The target is a predicted aromatic ring hydroxylating dioxygenase beta subunit from Stigmatella aurantiaca.

Target sequence: MSVYESVANLVAEYALAYDERDWDALIECFTPDASLTLRVAGGDRVGPFRGHAEIMRLMRGSAAAQDDRRRHVCTNLMVSPTGSGMAAARSYLTLLSVRDRRLTVLSTGTYTDEVALTEGTWRLRTRHLELDLPADDRLPG

Starting nanobody, numbered sequentially rather than by an antibody scheme: QVQLQESGGGLVQAGGSLRLSCAVSGISVERSSMYWYRQAPGKQRELVAIILHIGLLVYADSAKGRFTISRDNTKNTVYLQMDNLKPEDTAVYYCNARYGYGEYWGQGTQVTVSS

A model of the two together, with the target as the first chain:
């Protein structure tokens, strides 16, 4: 299996695991020393969240507060090997939400990743999500 | 016109609990990134908790395990549940919303924790 195929599976497994609340699969997407950061454009950087405990506390805590059915749709994956057992990856996120039979786009963004081969499995060592702002859509007066 | 109004502050003994509310008009809480900040006298304003527009929850180290941010989209309201309060939690607590390119602040609510 090529590096591209392995990283594509990793990116897909991360998204499926979160959306299906498969926390055992999600934790396995990360190296033990992984870090996760985000930024909403125009705002401050969020994180870093370091290691399995912090990352999983973030993921489980946030998912518990979410009452919609989500689809993290990841596309446009580019993978660039950067050394022995190391690669950079970049991809787009379209985050969809289904609630009350309505499908909406919650956000779009870009993942920027460093991935590492760890014990025969490709895992995220760093992941940054740059989230786009939605259009300014104020409530009627 | 966007307005944020905090409520629920007050005097409480150490170990007690309070729930702060931030009622929002003019913008959707569900589509906003909502923040709680606090400021003690003579100190800089500091972040307490975030709920991002995508529903991600973030806590400052001082709040982890004791405070919970939440929202009620039908009431367009954000909450901060504060448990096991300590005297060092004494501050004015502010609600902040970021929606599109706008940033909006409430006037704050005083929380005082006595020993």
């Amino acid at each position: 299996m090529s590096v591209y195929e392995s990283v594509a599976n990793l990116v897909a497994e991360y998204a499926l695991a979160y959306d299906e609340r498969d926390w055992d699969a999600l934790i396995e997407c990360f190296t033990p020393d992984a870090s996760l950061t985000l930024r909403v454009a125009g705002g401050d950087r969020v994180g870093p969240f370091r290691g399995h405990a912090e990352i999983m506390r973030l993921m489980r805590g946030s998912a518990a507060a979410q009452d919609d059915r989500r689809r993290h749709v990841c596309t446009n994956l580019m993978v660039s090997p950067t050394g022995s057992g190391m690669a950079a990856a970049r991809s787009y996120l379209t985050l969809l939400s289904v609630r009350d039979r309505r499908l909406t786009v919650l956000s779009t963004g870009t993942y920027t990743d460093e991935v590492a081969l760890t014990e025969g499995t490709w895992r995220l060592r760093t992941r940054h999500l740059e989230l786009d702002l939605p259009a300014d859509d104020r409530l009627p007066g | 016109q966007v307005q944020l109004q905090e409520s629920g502050g007050g005097l409480v003994q150490a170990g007690g609990s309070l729930r702060l509310s931030c009622a929002v008009s003019g913008i959707s809480v569900e589509r906003s990134s909502m923040y709680w900040y606090r400021q003690a006298p003579g100190k800089q304003r500091e972040l307490v908790a975030i709920i991002l527009h995508i529903g991600l929850l973030v806590y400052a180290d001082s709040a982890k395990g004791r405070f919970t941010i939440s929202r009620d989209n039908t009431k367009n309201t954000v909450y901060l549940q504060m448990d096991n309060l300590k005297p060092e939690d004494t501050a004015v607590y502010y609600c902040n919303a970021r929606y599109g390119y706008g940033e909006y602040w409430g006037q704050g609510t005083q929380v005082t924790v006595s020993s």

All structures and binding changes here come from computer prediction, not laboratory measurement.

With I27N/H53Y, is the binder predicted to become less sticky toward the target? I27, in CDR1, grazes the target's R138. H53, in CDR2, rests against the target's V40, L131 and P134 and hydrogen-bonds to S107.

No, it is predicted to become stickier, and this design becomes the template. Y53 keeps the V40, P134 and S107 contacts, trades L131 for A135, and adds a hydrogen bond to the target's L133 backbone. N27 only brushes the target's D137. The binder's G100 gains a backbone hydrogen bond to the target's A135, while its Y101 leaves L133. Tyrosine's longer reach may help, though neither change is tested alone.

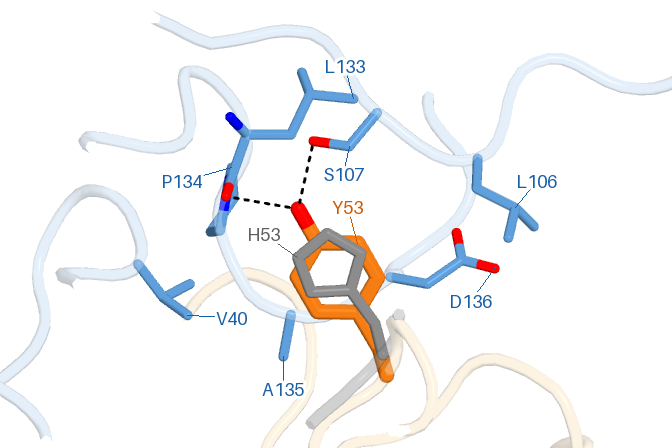
H53Y near the target's V40, S107, L133 and P134, with the old side chain gray, the new one orange and target residues blue. These views use one predicted model apiece and draw its polar contacts as dashes; the text follows the consensus of the predictions, so the two can differ.

What is Y53W/L57N/G100V likely to do to binding? Y53 holds the contacts just described. L57, in CDR2, lies against the target's helix at G61, S62 and A65, and G100, in CDR3, bonds to the target's A135 backbone.

Likely diminish it greatly, with no reliable binding mode predicted. Losing tyrosine's hydroxyl, losing leucine's greasy surface or crowding the backbone at 100 could each contribute.

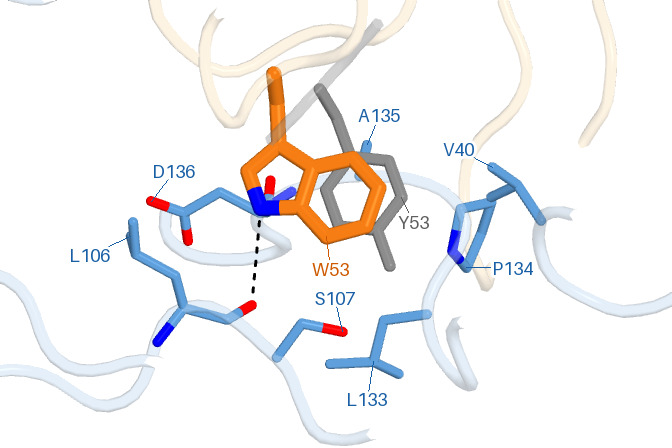
Y53W beside the target's V40, S107, L133 and P134.

If L57S goes into the binder, is the modelled complex more or less stable? Besides covering the target's helix, L57 makes a backbone hydrogen bond to S62.

Much less stable, and the prediction settles on no clear arrangement. Serine can offer the same backbone bond, so the loss probably reflects the missing nonpolar side chain.

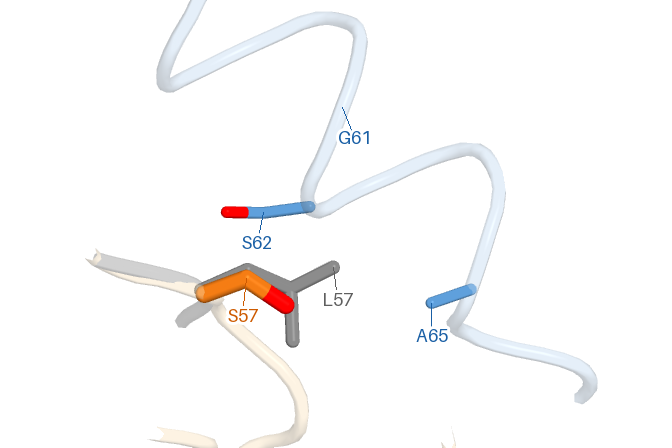
L57S overlaid on the template's pose, by the target's G61, S62 and A65.

Is it true that I54Y impairs predicted recognition of the target? I54, in CDR2, nestles against the target's L95 and L131, and its backbone hydrogen-bonds to R70.

True, and severely: no dependable complex emerges. A long ring with a polar tip may fit poorly where compact isoleucine meets two leucines.

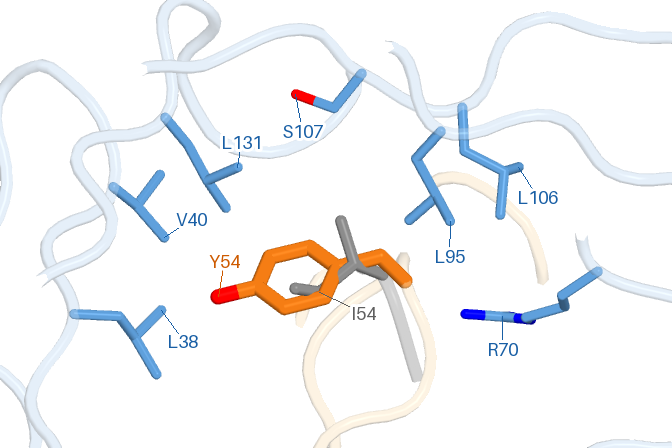
I54Y overlaid on the template's pose, among the target's R70, L95 and L131.

Should the G100F design be expected to bind worse than the template? G100 has no side chain and holds the target's A135 through its backbone.

No, it is predicted to bind about the same, so the template stays. F100 leans on the target's P134 in place of that bond. The binder's S33 gains a hydrogen bond to the P134 backbone, Y53 presses on the target's L133, and Y101 reaches its P140. The gains may simply offset the cost of accommodating the ring.

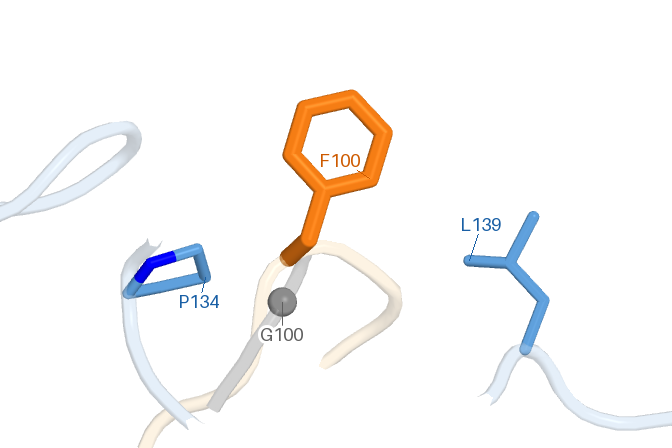
G100F near the target's P134 and L139, with the old binder overlaid on the new pose.

Does L56K make the binder less sticky in the prediction? L56, in CDR2, sits against the target's L38 and L58.

Yes, far less, with no convincing placement on the target. Lysine probably brings a charge into an oily patch that cannot compensate for it.

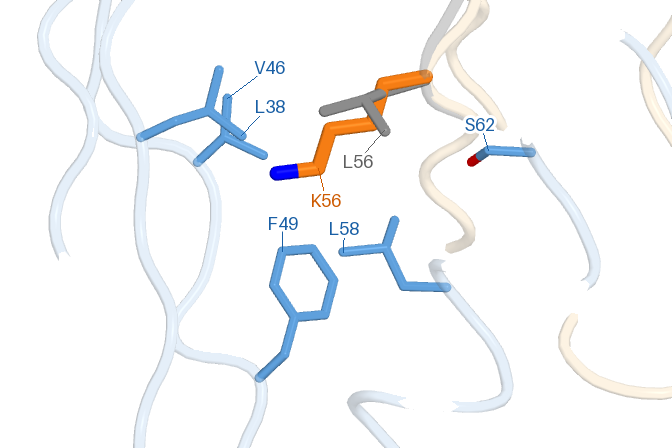
L56K overlaid on the template's pose, near the target's L38, L58 and S62.

How is V58Y likely to affect binding? The binder's V58, at the end of the CDR2 contact stretch, touches the target's V46 and F49.

It likely weakens it sharply, leaving the predicted arrangement uncertain. Valine seems to match this hydrophobic spot, whereas tyrosine may be too big.

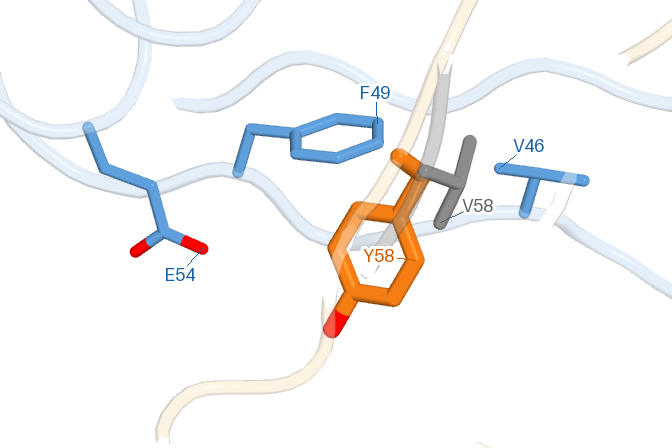
V58Y beside the target's V46, F49 and E54.

With R31Q/Y53E/L57R, would the computed complex be more or less stable? R31, in CDR1, makes a salt bridge and a backbone hydrogen bond with the target's D136, but also lies near the like-charged R138. Y53 covers the target's V40 and P134, and L57 its helix.

Far less stable, without a trustworthy pose. Putting charges at two packing positions is a plausible cause, although the three changes cannot be separated.

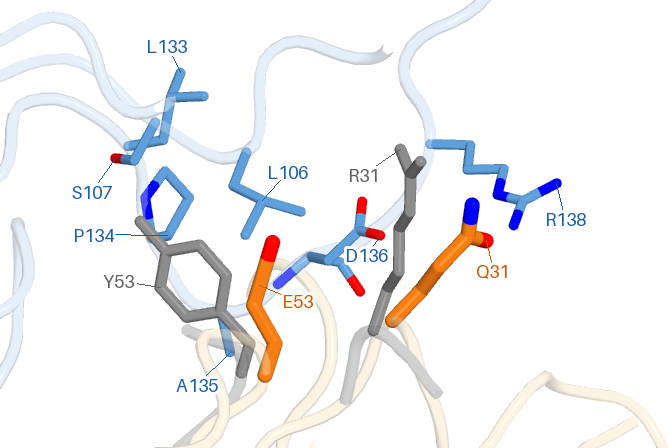
Y53E and R31Q overlaid on the template's pose, near the target's S107, P134, D136 and R138.

True or false: I54F would impair predicted recognition? This again replaces the isoleucine that meets the target's L95 and L131.

True, recognition is predicted to fall steeply, and no firm pose is found. Phenylalanine lacks tyrosine's hydroxyl yet fares similarly, which suggests that the ring's size or shape is the trouble.

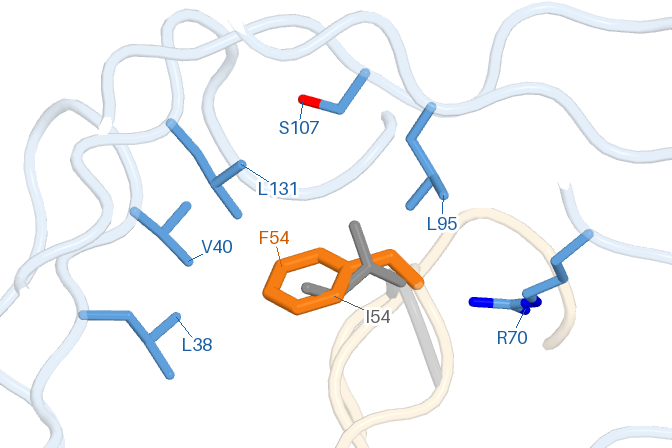
I54F overlaid on the template's pose, among the target's R70, L95 and L131.

Is R31N/I54Q/L56F expected to bind worse than the template? R31 pairs with the target's D136, I54 meets its L95 and L131, and L56 meets its L38 and L58.

Yes, much worse, and the model cannot place it with confidence. Glutamine adds polarity at one leucine-lined site and phenylalanine adds bulk at another; either could matter.

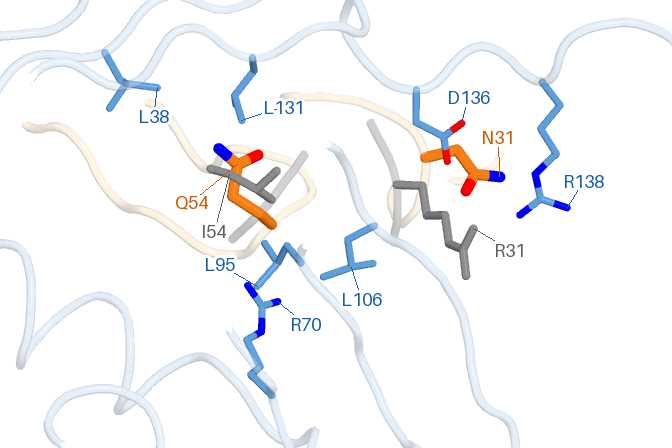
I54Q and R31N overlaid on the template's pose, near the target's R70, L95, L131 and D136.

Would N27G/L52P/L56F leave the binder less sticky in the model? N27 skims the target's D137. L52, in CDR2, lightly touches the target's L38 and V46, while L56 leans on L38 and L58.

Yes, far less sticky, with no well-defined complex predicted. Proline may distort CDR2, and phenylalanine may crowd position 56, but neither is isolated.

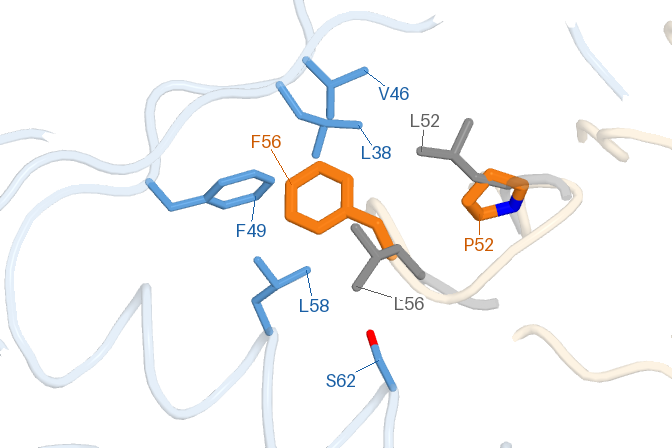
L56F and L52P overlaid on the template's pose, near the target's L38, V46 and L58.

What would S33D/L52F probably do to binding? S33, in CDR1, just reaches the target's A135, and L52 makes only glancing contact with its L38 and V46.

It is predicted to reduce binding drastically, with no credible pose. Such faint contacts do not explain the loss, though there may be little room for added charge or bulk.

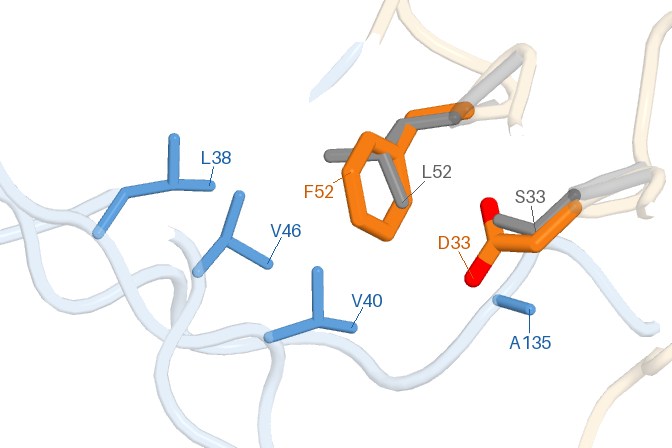
L52F and S33D overlaid on the template's pose, near the target's L38, V40, V46 and A135.

If Y53L is introduced, does the predicted complex become more or less stable? Y53 lies against the target's V40, P134 and A135 and hydrogen-bonds to S107 and the L133 backbone.

Much less stable, with no secure fit. Leucine is hydrophobic, but it has neither a flat ring nor a hydrogen-bonding group, so greasiness alone appears insufficient here.

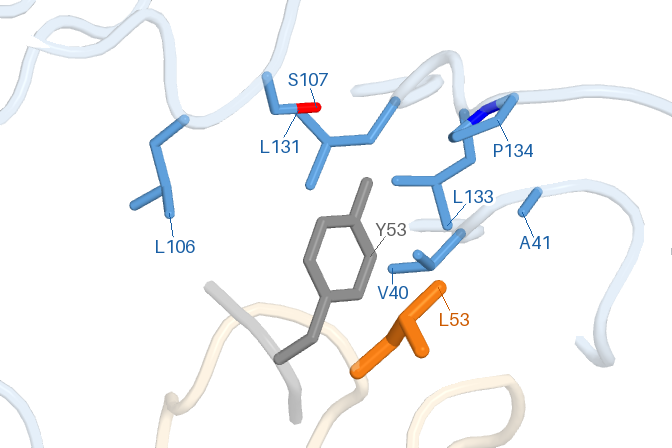
Y53L among the target's V40, S107, L131, L133 and P134.

Is it true that G100A impairs recognition in the model? The template's G100 bonds backbone to backbone with the target's A135.

Not true; predicted recognition improves, and this design becomes the template. A100 rests on the target's P134 and D137 instead of making that bond. A methyl group may add packing and steady CDR3 without the bulk of phenylalanine, which brings no net gain.

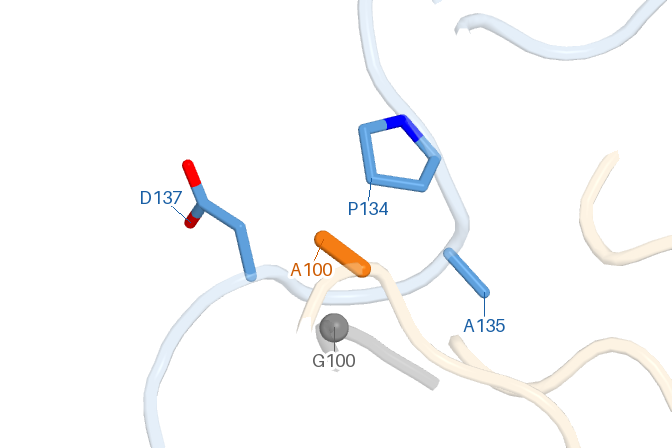
G100A beside the target's P134, A135 and D137.

Should S28A/R31N/L56V be expected to bind worse than this template? S28, in CDR1, has no lasting target contact. R31 pairs with the target's D136 close to R138, and L56 sits against the target's L38 and L58.

No, it is predicted to bind far better, and the changes are kept. A28 still makes no steady contact, N31 grazes the target's P134 and A135, and V56 lightly touches its L58, S62 and Q66. Y53 leaves the target's A135 and shifts a hydrogen bond from the L133 backbone to that of D132. The binder's E30 loses its salt bridge to the target's R99.

These contacts do not readily explain the gain. Removing arginine may ease repulsion from R138, and a smaller residue at 56 may let CDR2 settle, but no single change can be credited.

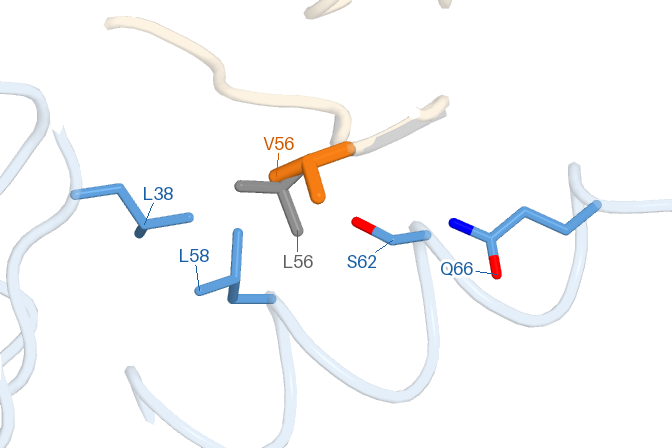
L56V near the target's L38, L58, S62 and Q66.

Which design is best overall? The one carrying I27N/S28A/R31N/H53Y/L56V/G100A, which has a confidently modelled interface and is predicted to bind far better than the start.

Its sequence: QVQLQESGGGLVQAGGSLRLSCAVSGNAVENSSMYWYRQAPGKQRELVAIILYIGVLVYADSAKGRFTISRDNTKNTVYLQMDNLKPEDTAVYYCNARYAYGEYWGQGTQVTVSS

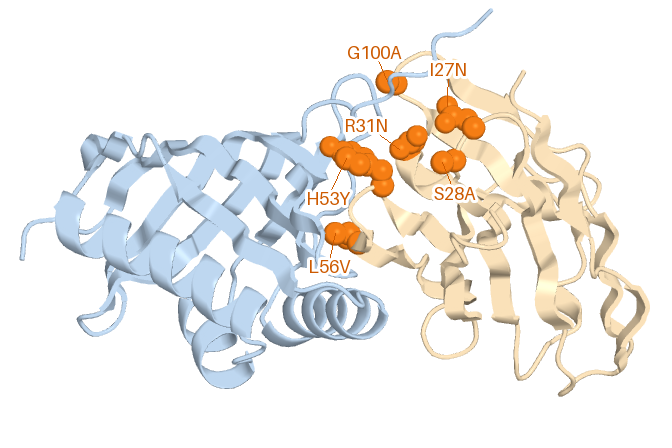
The final complex, with the target pale blue, the binder pale orange and side chains that differ from the start as orange spheres.

What does this target want from a binder? The predictions favor an interface carried by CDR2. Position 53 suits tyrosine, which packs against the target's V40 and P134 while hydrogen-bonding to S107 and the D132 backbone. Aliphatic side chains suit the rest: isoleucine at 54 against the target's L95 and L131, leucine at 57 against its helix, and valine at 58 against its V46 and F49. Position 56 takes valine in the best design. The backbones of binder residues 54, 55 and 57 bond to the target's R70, Q66 and S62, respectively.

In CDR3, the predictions favor a small alanine at 100, which ends up against the target's L133, while the binder's R98 pairs with the target's D44. The salt bridges from binder positions 30 and 31 appear dispensable. The predictions disfavor aromatic rings at 54 and 58, lysine at 56, serine at 57 and leucine at 53.